The target is a TM0996/MTH895 family glutaredoxin-like protein from Bacteroidales.

Target sequence: MEIKVLGAGCAKCKTTYDLIQKVIDEHHLDVTLTKVEDIMEMLQYNIMATPAIVIDGVVRLKGYVPSTAEIEKLLGL

Starting antibody Fv, numbered sequentially along its heavy (H:) and light (L:) chains: VH: EVQLVQSGAEVKKPGSSVKVSCKASGYTFTNYLIHWVRQAPGQGLEWIGEIDPEDEETKYNQKFKDRATLTVDKSTSTAYMELSSLRSEDTAVYYCARPLNEEEPQLIDVWGQGTLVTVSS VL: DIQMTQSPSSVSASVGDRVTITCKASQSIDDELAWYQQKPGKSPKLLIYKANNLQSGVPSRFSDSGSGTDFTLTISSLQPEDFATYFCQQDWRRTLTFGGGTKVEIK

Folding the sequences together gives this model.
Amino acid sequence: MEIKVLGAGCAKCKTTYDLIQKVIDEHHLDVTLTKVEDIMEMLQYNIMATPAIVIDGVVRLKGYVPSTAEIEKLLGL
Amino acid sequence: EVQLVQSGAEVKKPGSSVKVSCKASGYTFTNYLIHWVRQAPGQGLEWIGEIDPEDEETKYNQKFKDRATLTVDKSTSTAYMELSSLRSEDTAVYYCARPLNEEEPQLIDVWGQGTLVTVSS
Amino acid sequence: DIQMTQSPSSVSASVGDRVTITCKASQSIDDELAWYQQKPGKSPKLLIYKANNLQSGVPSRFSDSGSGTDFTLTISSLQPEDFATYFCQQDWRRTLTFGGGTKVEIK
Repeated sequence: MEIKVLGAGCAKCKTTYDLIQKVIDEHHLDVTLTKVEDIMEMLQYNIMATPAIVIDGVVRLKGYVPSTAEIEKLLGL
Repeated sequence: EVQLVQSGAEVKKPGSSVKVSCKASGYTFTNYLIHWVRQAPGQGLEWIGEIDPEDEETKYNQKFKDRATLTVDKSTSTAYMELSSLRSEDTAVYYCARPLNEEEPQLIDVWGQGTLVTVSS
Repeated sequence: DIQMTQSPSSVSASVGDRVTITCKASQSIDDELAWYQQKPGKSPKLLIYKANNLQSGVPSRFSDSGSGTDFTLTISSLQPEDFATYFCQQDWRRTLTFGGGTKVEIK
């Protein structure tokens, strides 16, 4: 499983990345978490709202900070 | 000009349902979420939920998830909010609303004129 | 959900007065707060969002301040057309929540 957090330096983006990393660590998940801040790479997903969470190439949410429960659900927990 | 035009006022009996329409114009309907918000007389604003017209994905306020249904008709650029099992506490003005821009889908800017729904026996 | 606590619930002031309205979030929302004005019988109108981004046509007497959990809306010199109810709204989470409102009455 590959998880990408798209967004350049915003407070929502940083908070979202940190929350996902925390859930990964707490559950000892074997997943790859990547932060994507490059505008050109973000454009390939045609995303206007950040943060965006992309899991295995599929956009799952955008424009808000997810709760811990939402993150757990996205990760299949 | 971006506009959201809602259906007219409704008077309903307890236990019935209401369906409010919201016709969008002046922009690409599928590019923006539609939010629904209500306001009881003399009260504050309460978010009911949102729908993405592109894929019809919805999210509801937990309070309403068992009674509210949000839908869209892409061919007419119209959003609908249906609320079932009406009670007197559901008497309110119901608004549809659109975000300021695509980058900030949770930041409401454009509001419909509101639809008064009165629930009385 | 993020609760928004707004105070005061009402204020009575004279034309030319400085009016300050506060809004507190139950958790940090950074600067992701909007202020709305609503006149009787009308839909809300977006005034300010994200720390002093004034909507087009909003007079410069309106300003906001704060970040994190504590926010204020200030009307520097109250005008007769400013008689209205004011609401804050957070846009940090998907579930939107609003402050309870502050009714500004002209003496």

All structures and binding effects here are model predictions, and experiments might tell a different story.

The first step is H:P105V, in CDR-H3, and predicted affinity falls. H:Pro105 rests against the target's loop residues Ala49 and Gly63, whereas the valine variant cannot be placed with confidence. Proline restricts the backbone, so it may hold the loop in a shape that fits this surface. The starting design remains the incumbent.

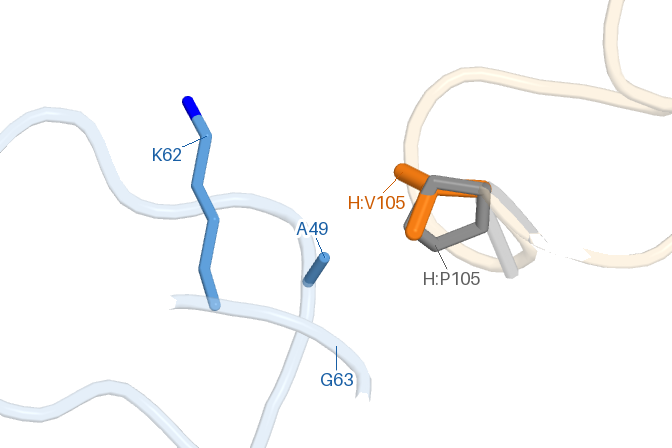
H:P105V with target Ala49, Lys62 and Gly63, showing the old side chain in gray, the new one in orange and target residues in blue. The close-ups each come from a single predicted structure, whose polar contacts are dashed; the description keeps to bonds found in a majority of the models.

With L:R93L, in CDR-L3, the modelled interaction gets weaker. L:Arg93 hydrogen-bonds to the backbone of target Pro66 and lies against Ser67, and leucine exchanges these for contact with target Val65. That hydrophobic contact apparently does not repay what is lost, so the edit is dropped.

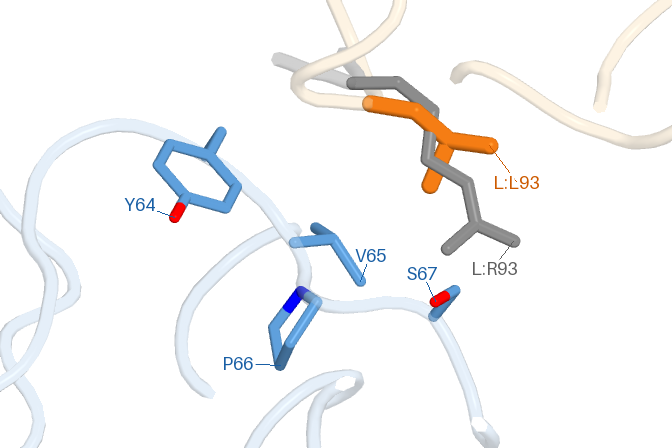
L:R93L with target Tyr64, Val65, Pro66 and Ser67.

Next comes H:L33N, in CDR-H1, and computed binding is essentially unchanged. Neither side chain touches the target consistently. Elsewhere, the hydrogen bond from L:Arg94 to target Tyr64 disappears, which suggests that little depends on it. The incumbent keeps its leucine.

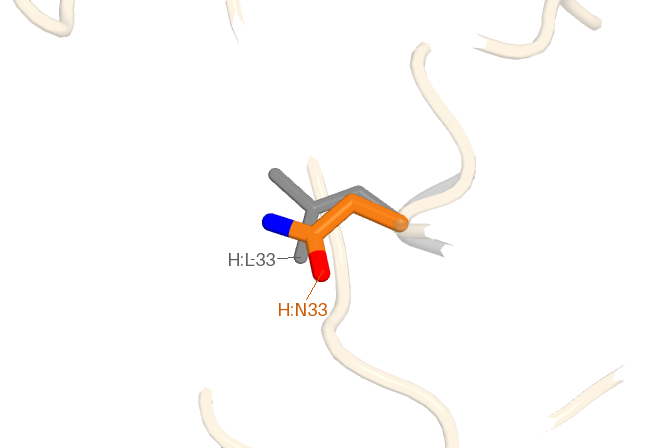
H:L33N, with no target residue close enough to draw.

Back in CDR-H3, H:E102S is predicted to bind more weakly. H:Glu102 leans on Met48, in a target loop, and the serine variant has no reliable pose to compare. Glutamate has a short hydrocarbon stretch beneath its charge that can lie against a methionine, and serine may lack the reach. Glutamate stays.

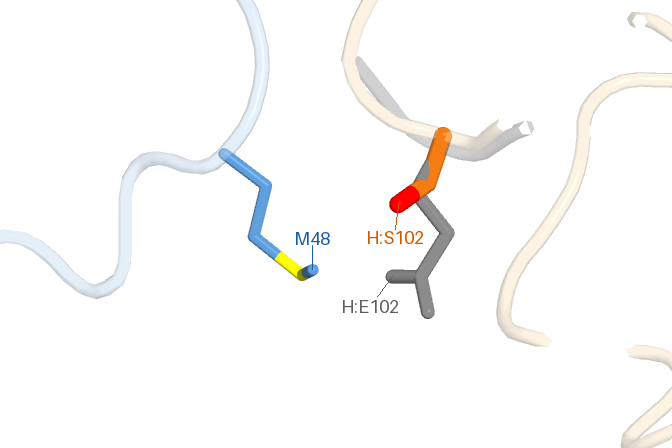
H:E102S beside target Met48.

The next edit is L:W92M, in CDR-L3, and the modelled interface deteriorates sharply. L:Trp92 spans the target's helical Ala11, Lys12 and Thr15 and its loop residue Val65, with which it also shares a backbone-to-backbone hydrogen bond. With methionine, the binding geometry becomes uncertain. A slim, flexible chain probably cannot replace the broad indole ring that bridges helix and loop, and tryptophan is retained.

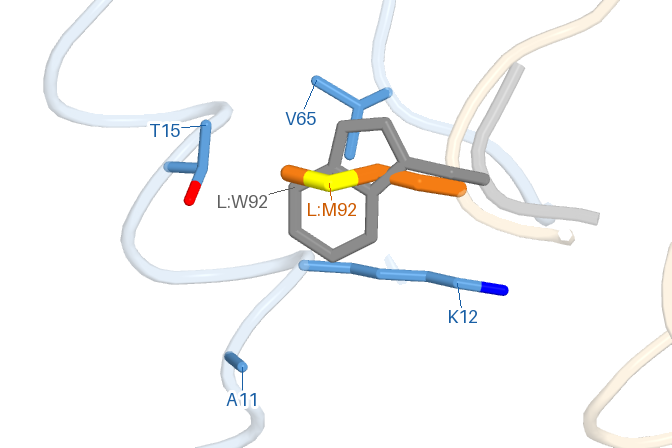
L:W92M with target Ala11, Lys12, Thr15 and Val65.

One position along, L:R93S makes predicted affinity rise. Serine gives up arginine's hydrogen bond to the backbone of target Pro66 and its contact with Ser67, and only grazes Tyr64 and Val65. Contacts alone do not explain the gain. Since leucine did harm here, a small polar residue may simply let its neighbours settle better against the target. This design becomes the incumbent.

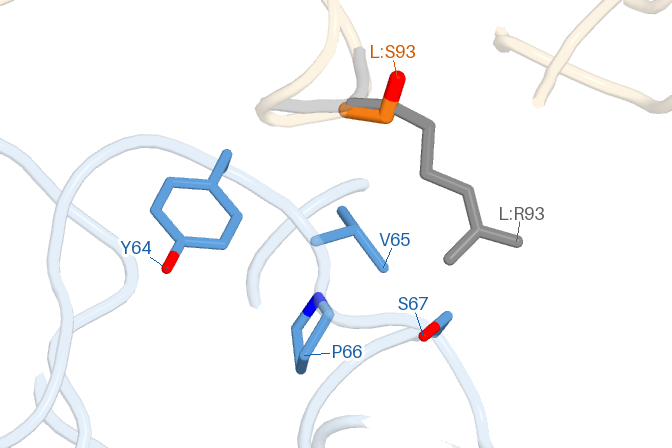
L:R93S with target Tyr64, Val65, Pro66 and Ser67.

In CDR-H2, H:E57D sends computed binding up. The edit keeps the negative charge and shortens the side chain by one carbon. Neither residue has a lasting contact with the target, so the cause is unclear and may be indirect. Aspartate is carried forward alongside L:Ser93.

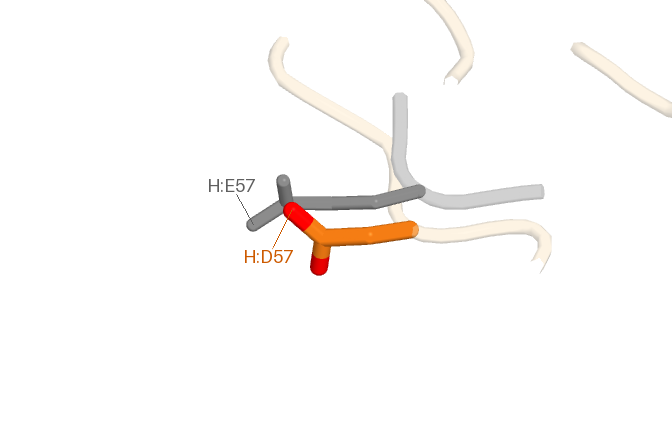
H:E57D, with no target residue within drawing range.

The following step is H:L33F, and the modelled interaction gets weaker. Unlike leucine, phenylalanine reaches Lys62 on a target strand, and H:Asp52 and H:Asp55 gain salt bridges to that lysine. Meanwhile, H:Glu102 loses touch with target Met48. The larger ring may shift the antibody toward one patch at the expense of another, and exposed salt bridges often yield little because water competes for the charges. The edit is discarded.

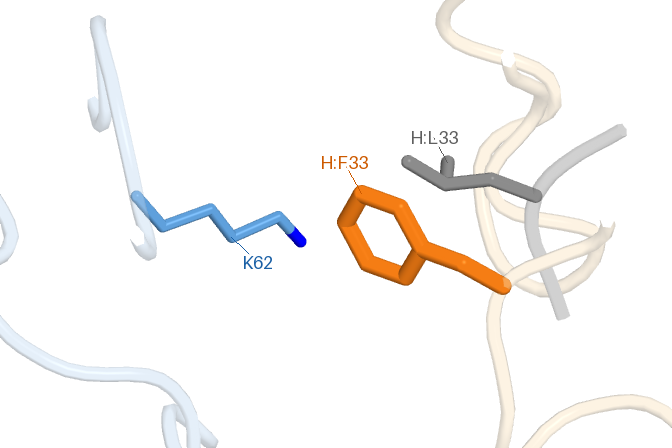
H:L33F beside target Lys62.

With L:R94L, in CDR-L3, the modelled interface improves. In the incumbent, L:Arg94 lies against target Tyr64 and the helical Glu70, forming a salt bridge with the latter. Leucine still touches both residues without the charge pair. The site seems to value a well-fitted nonpolar group beside the tyrosine ring more than a flexible salt bridge. L:Leu94 joins the incumbent.

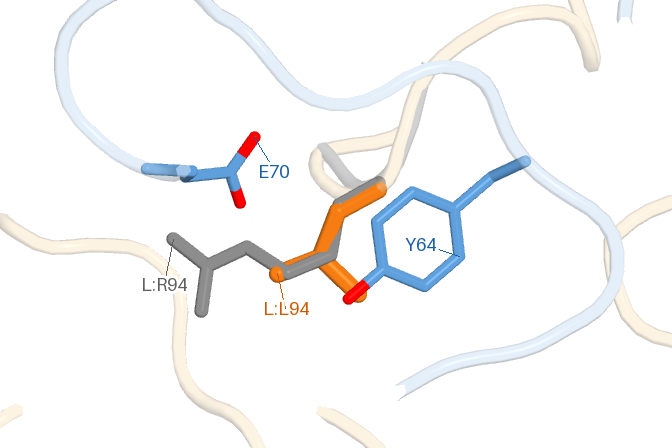
L:R94L with target Tyr64 and Glu70.

At the same position, L:L94I makes predicted affinity fall steeply. Isoleucine keeps the contact with target Tyr64 but no longer meets Glu70. It has leucine's size and similar hydrophobicity, yet it branches right next to the backbone, which may limit its reach or strain the loop. Arginine and leucine both lack that early branch and both reach Glu70, pointing to shape as the cause. Leucine stays.

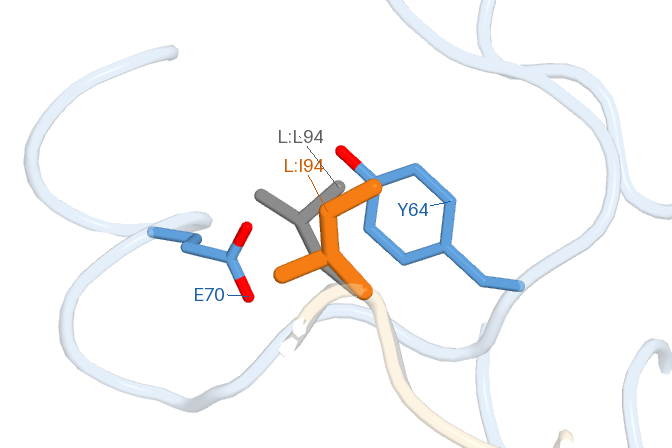
L:L94I with target Tyr64 and Glu70.

The step after that is H:E102V, and computed binding goes down. Valine touches target Met48 just as glutamate does, so no lost contact accounts for the result. Taken with the serine variant, it suggests that glutamate's length or charge matters here, although these edits cannot separate the two. The incumbent is unchanged.

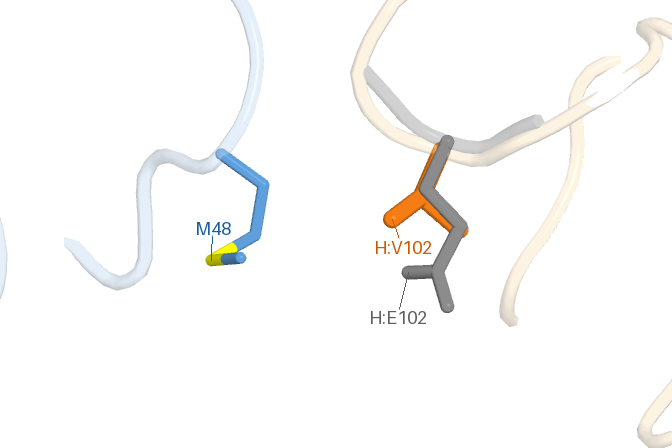
H:E102V beside target Met48.

Next door, H:E103Q leaves predicted affinity about level. Glutamine is nearly glutamate's shape without the charge, and it preserves the contact with target Met48. A salt bridge also appears between H:Asp52 and target Lys62, with no net benefit. The charge on H:Glu103 looks dispensable, but the edit is not adopted.

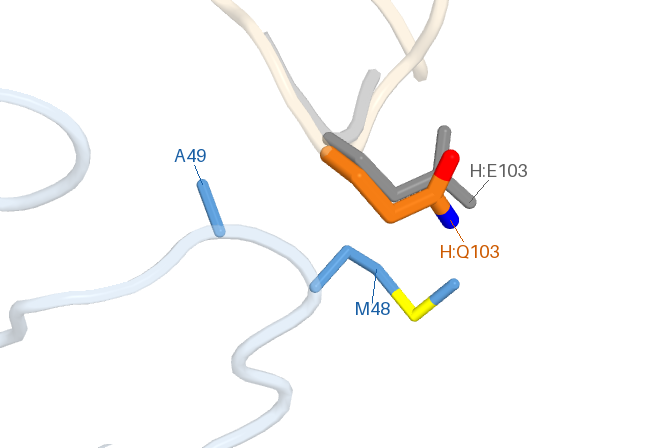
H:E103Q with target Met48 and Ala49.

L:S93R restores the starting residue, and the design is predicted to bind more weakly. Where serine only brushes the target, arginine presses on Val65 and Ser67. The bridge from H:Asp52 to target Lys62 forms again, but L:Leu94 loses its contact with target Glu70. This fits the idea that bulk here disturbs the seating of the neighbouring residue. Serine is kept.

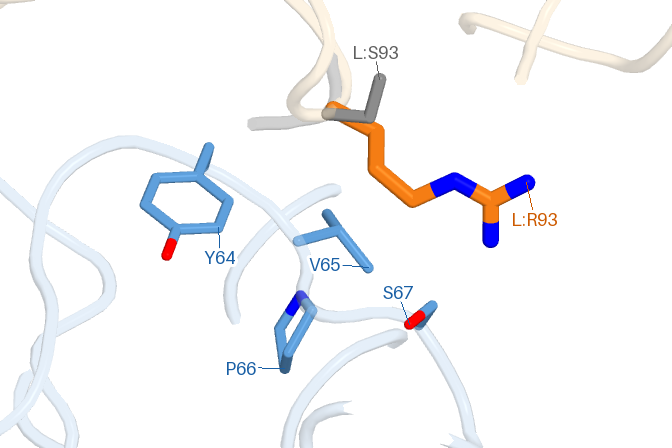
L:S93R with target Tyr64, Val65, Pro66 and Ser67.

With H:Q106H, in CDR-H3, the modelled interface deteriorates. H:Gln106 sits against target Tyr64. Histidine retains that contact while also touching target Gly63 and hydrogen-bonding to its backbone. However, H:Pro105 comes away from Gly63, and L:Leu94 from target Glu70. The ring seems to win its hydrogen bond by displacing more useful packing, and glutamine remains.

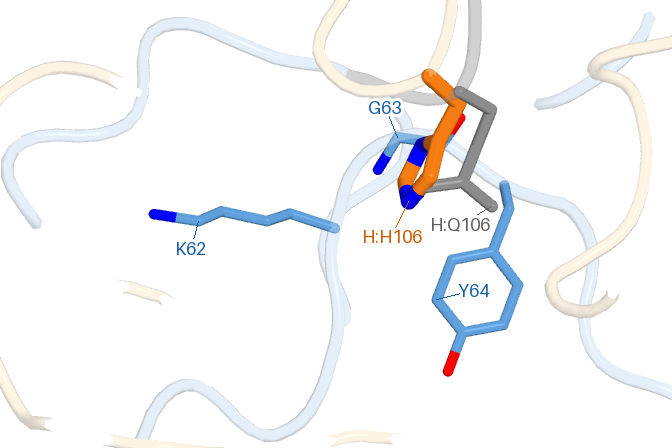
H:Q106H with target Lys62, Gly63 and Tyr64.

In the same loop, H:E104D makes no appreciable difference to computed binding. Neither acid engages the target steadily, so the shorter side chain has no obvious contact to lose. The incumbent stands. The same substitution helped at H:Glu57, a reminder that even a conservative edit depends on its setting.

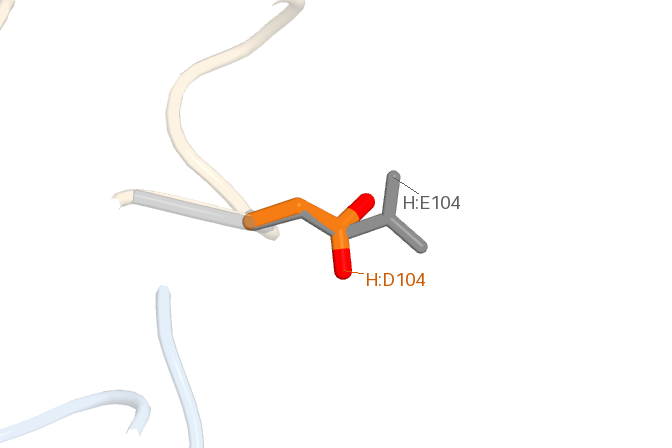
H:E104D, with no target residue near enough to show.

The best design overall carries H:E57D, L:R93S and L:R94L. It is predicted to bind far more tightly than the starting antibody, and its interface is modelled with confidence.

Final sequence: VH: EVQLVQSGAEVKKPGSSVKVSCKASGYTFTNYLIHWVRQAPGQGLEWIGEIDPEDEDTKYNQKFKDRATLTVDKSTSTAYMELSSLRSEDTAVYYCARPLNEEEPQLIDVWGQGTLVTVSS VL: DIQMTQSPSSVSASVGDRVTITCKASQSIDDELAWYQQKPGKSPKLLIYKANNLQSGVPSRFSDSGSGTDFTLTISSLQPEDFATYFCQQDWSLTLTFGGGTKVEIK

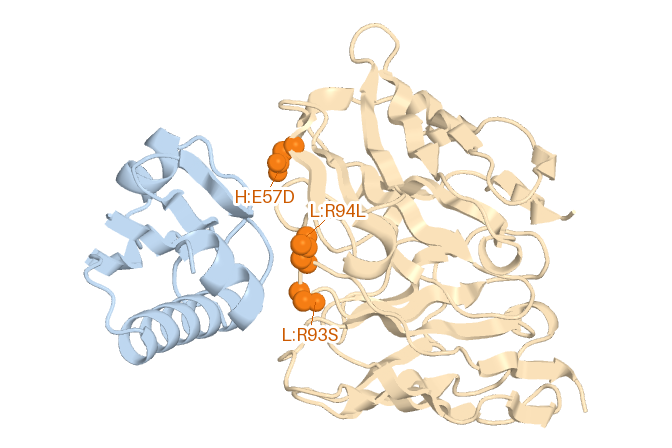
The whole final complex, with the target in pale blue, the binder in pale orange and side chains that differ from the start as orange spheres.

For this target, the predictions favor a binder anchored by CDR-L3. They call for the broad aromatic ring of L:Trp92 across target Ala11, Lys12, Thr15 and Val65, then a small polar L:Ser93, then L:Leu94 reaching both target Tyr64 and Glu70. In CDR-H3 they favor the long, acidic H:Glu102 against target Met48, the rigid H:Pro105 on Ala49 and Gly63, and H:Gln106 on Tyr64, while H:Glu103 can also be glutamine. H:Asp57 is preferred to glutamate for reasons the contacts do not reveal.

Other contacts complete the modelled interface, though no edit tests them. L:Asp30 meets target Ala11, L:Glu32 forms a salt bridge with target Lys12, the backbone of L:Asp91 hydrogen-bonds to that lysine, and H:Lys59 rests on target Tyr64.

The predictions argue against trading the tryptophan for methionine, adding bulk at L:Ser93 or H:Leu33, shortening H:Glu102, or putting an early-branching side chain at L:Leu94 or H:Pro105. They also discourage chasing new polar bonds to target Lys62 or Gly63 when the price is existing packing on Met48 or Glu70.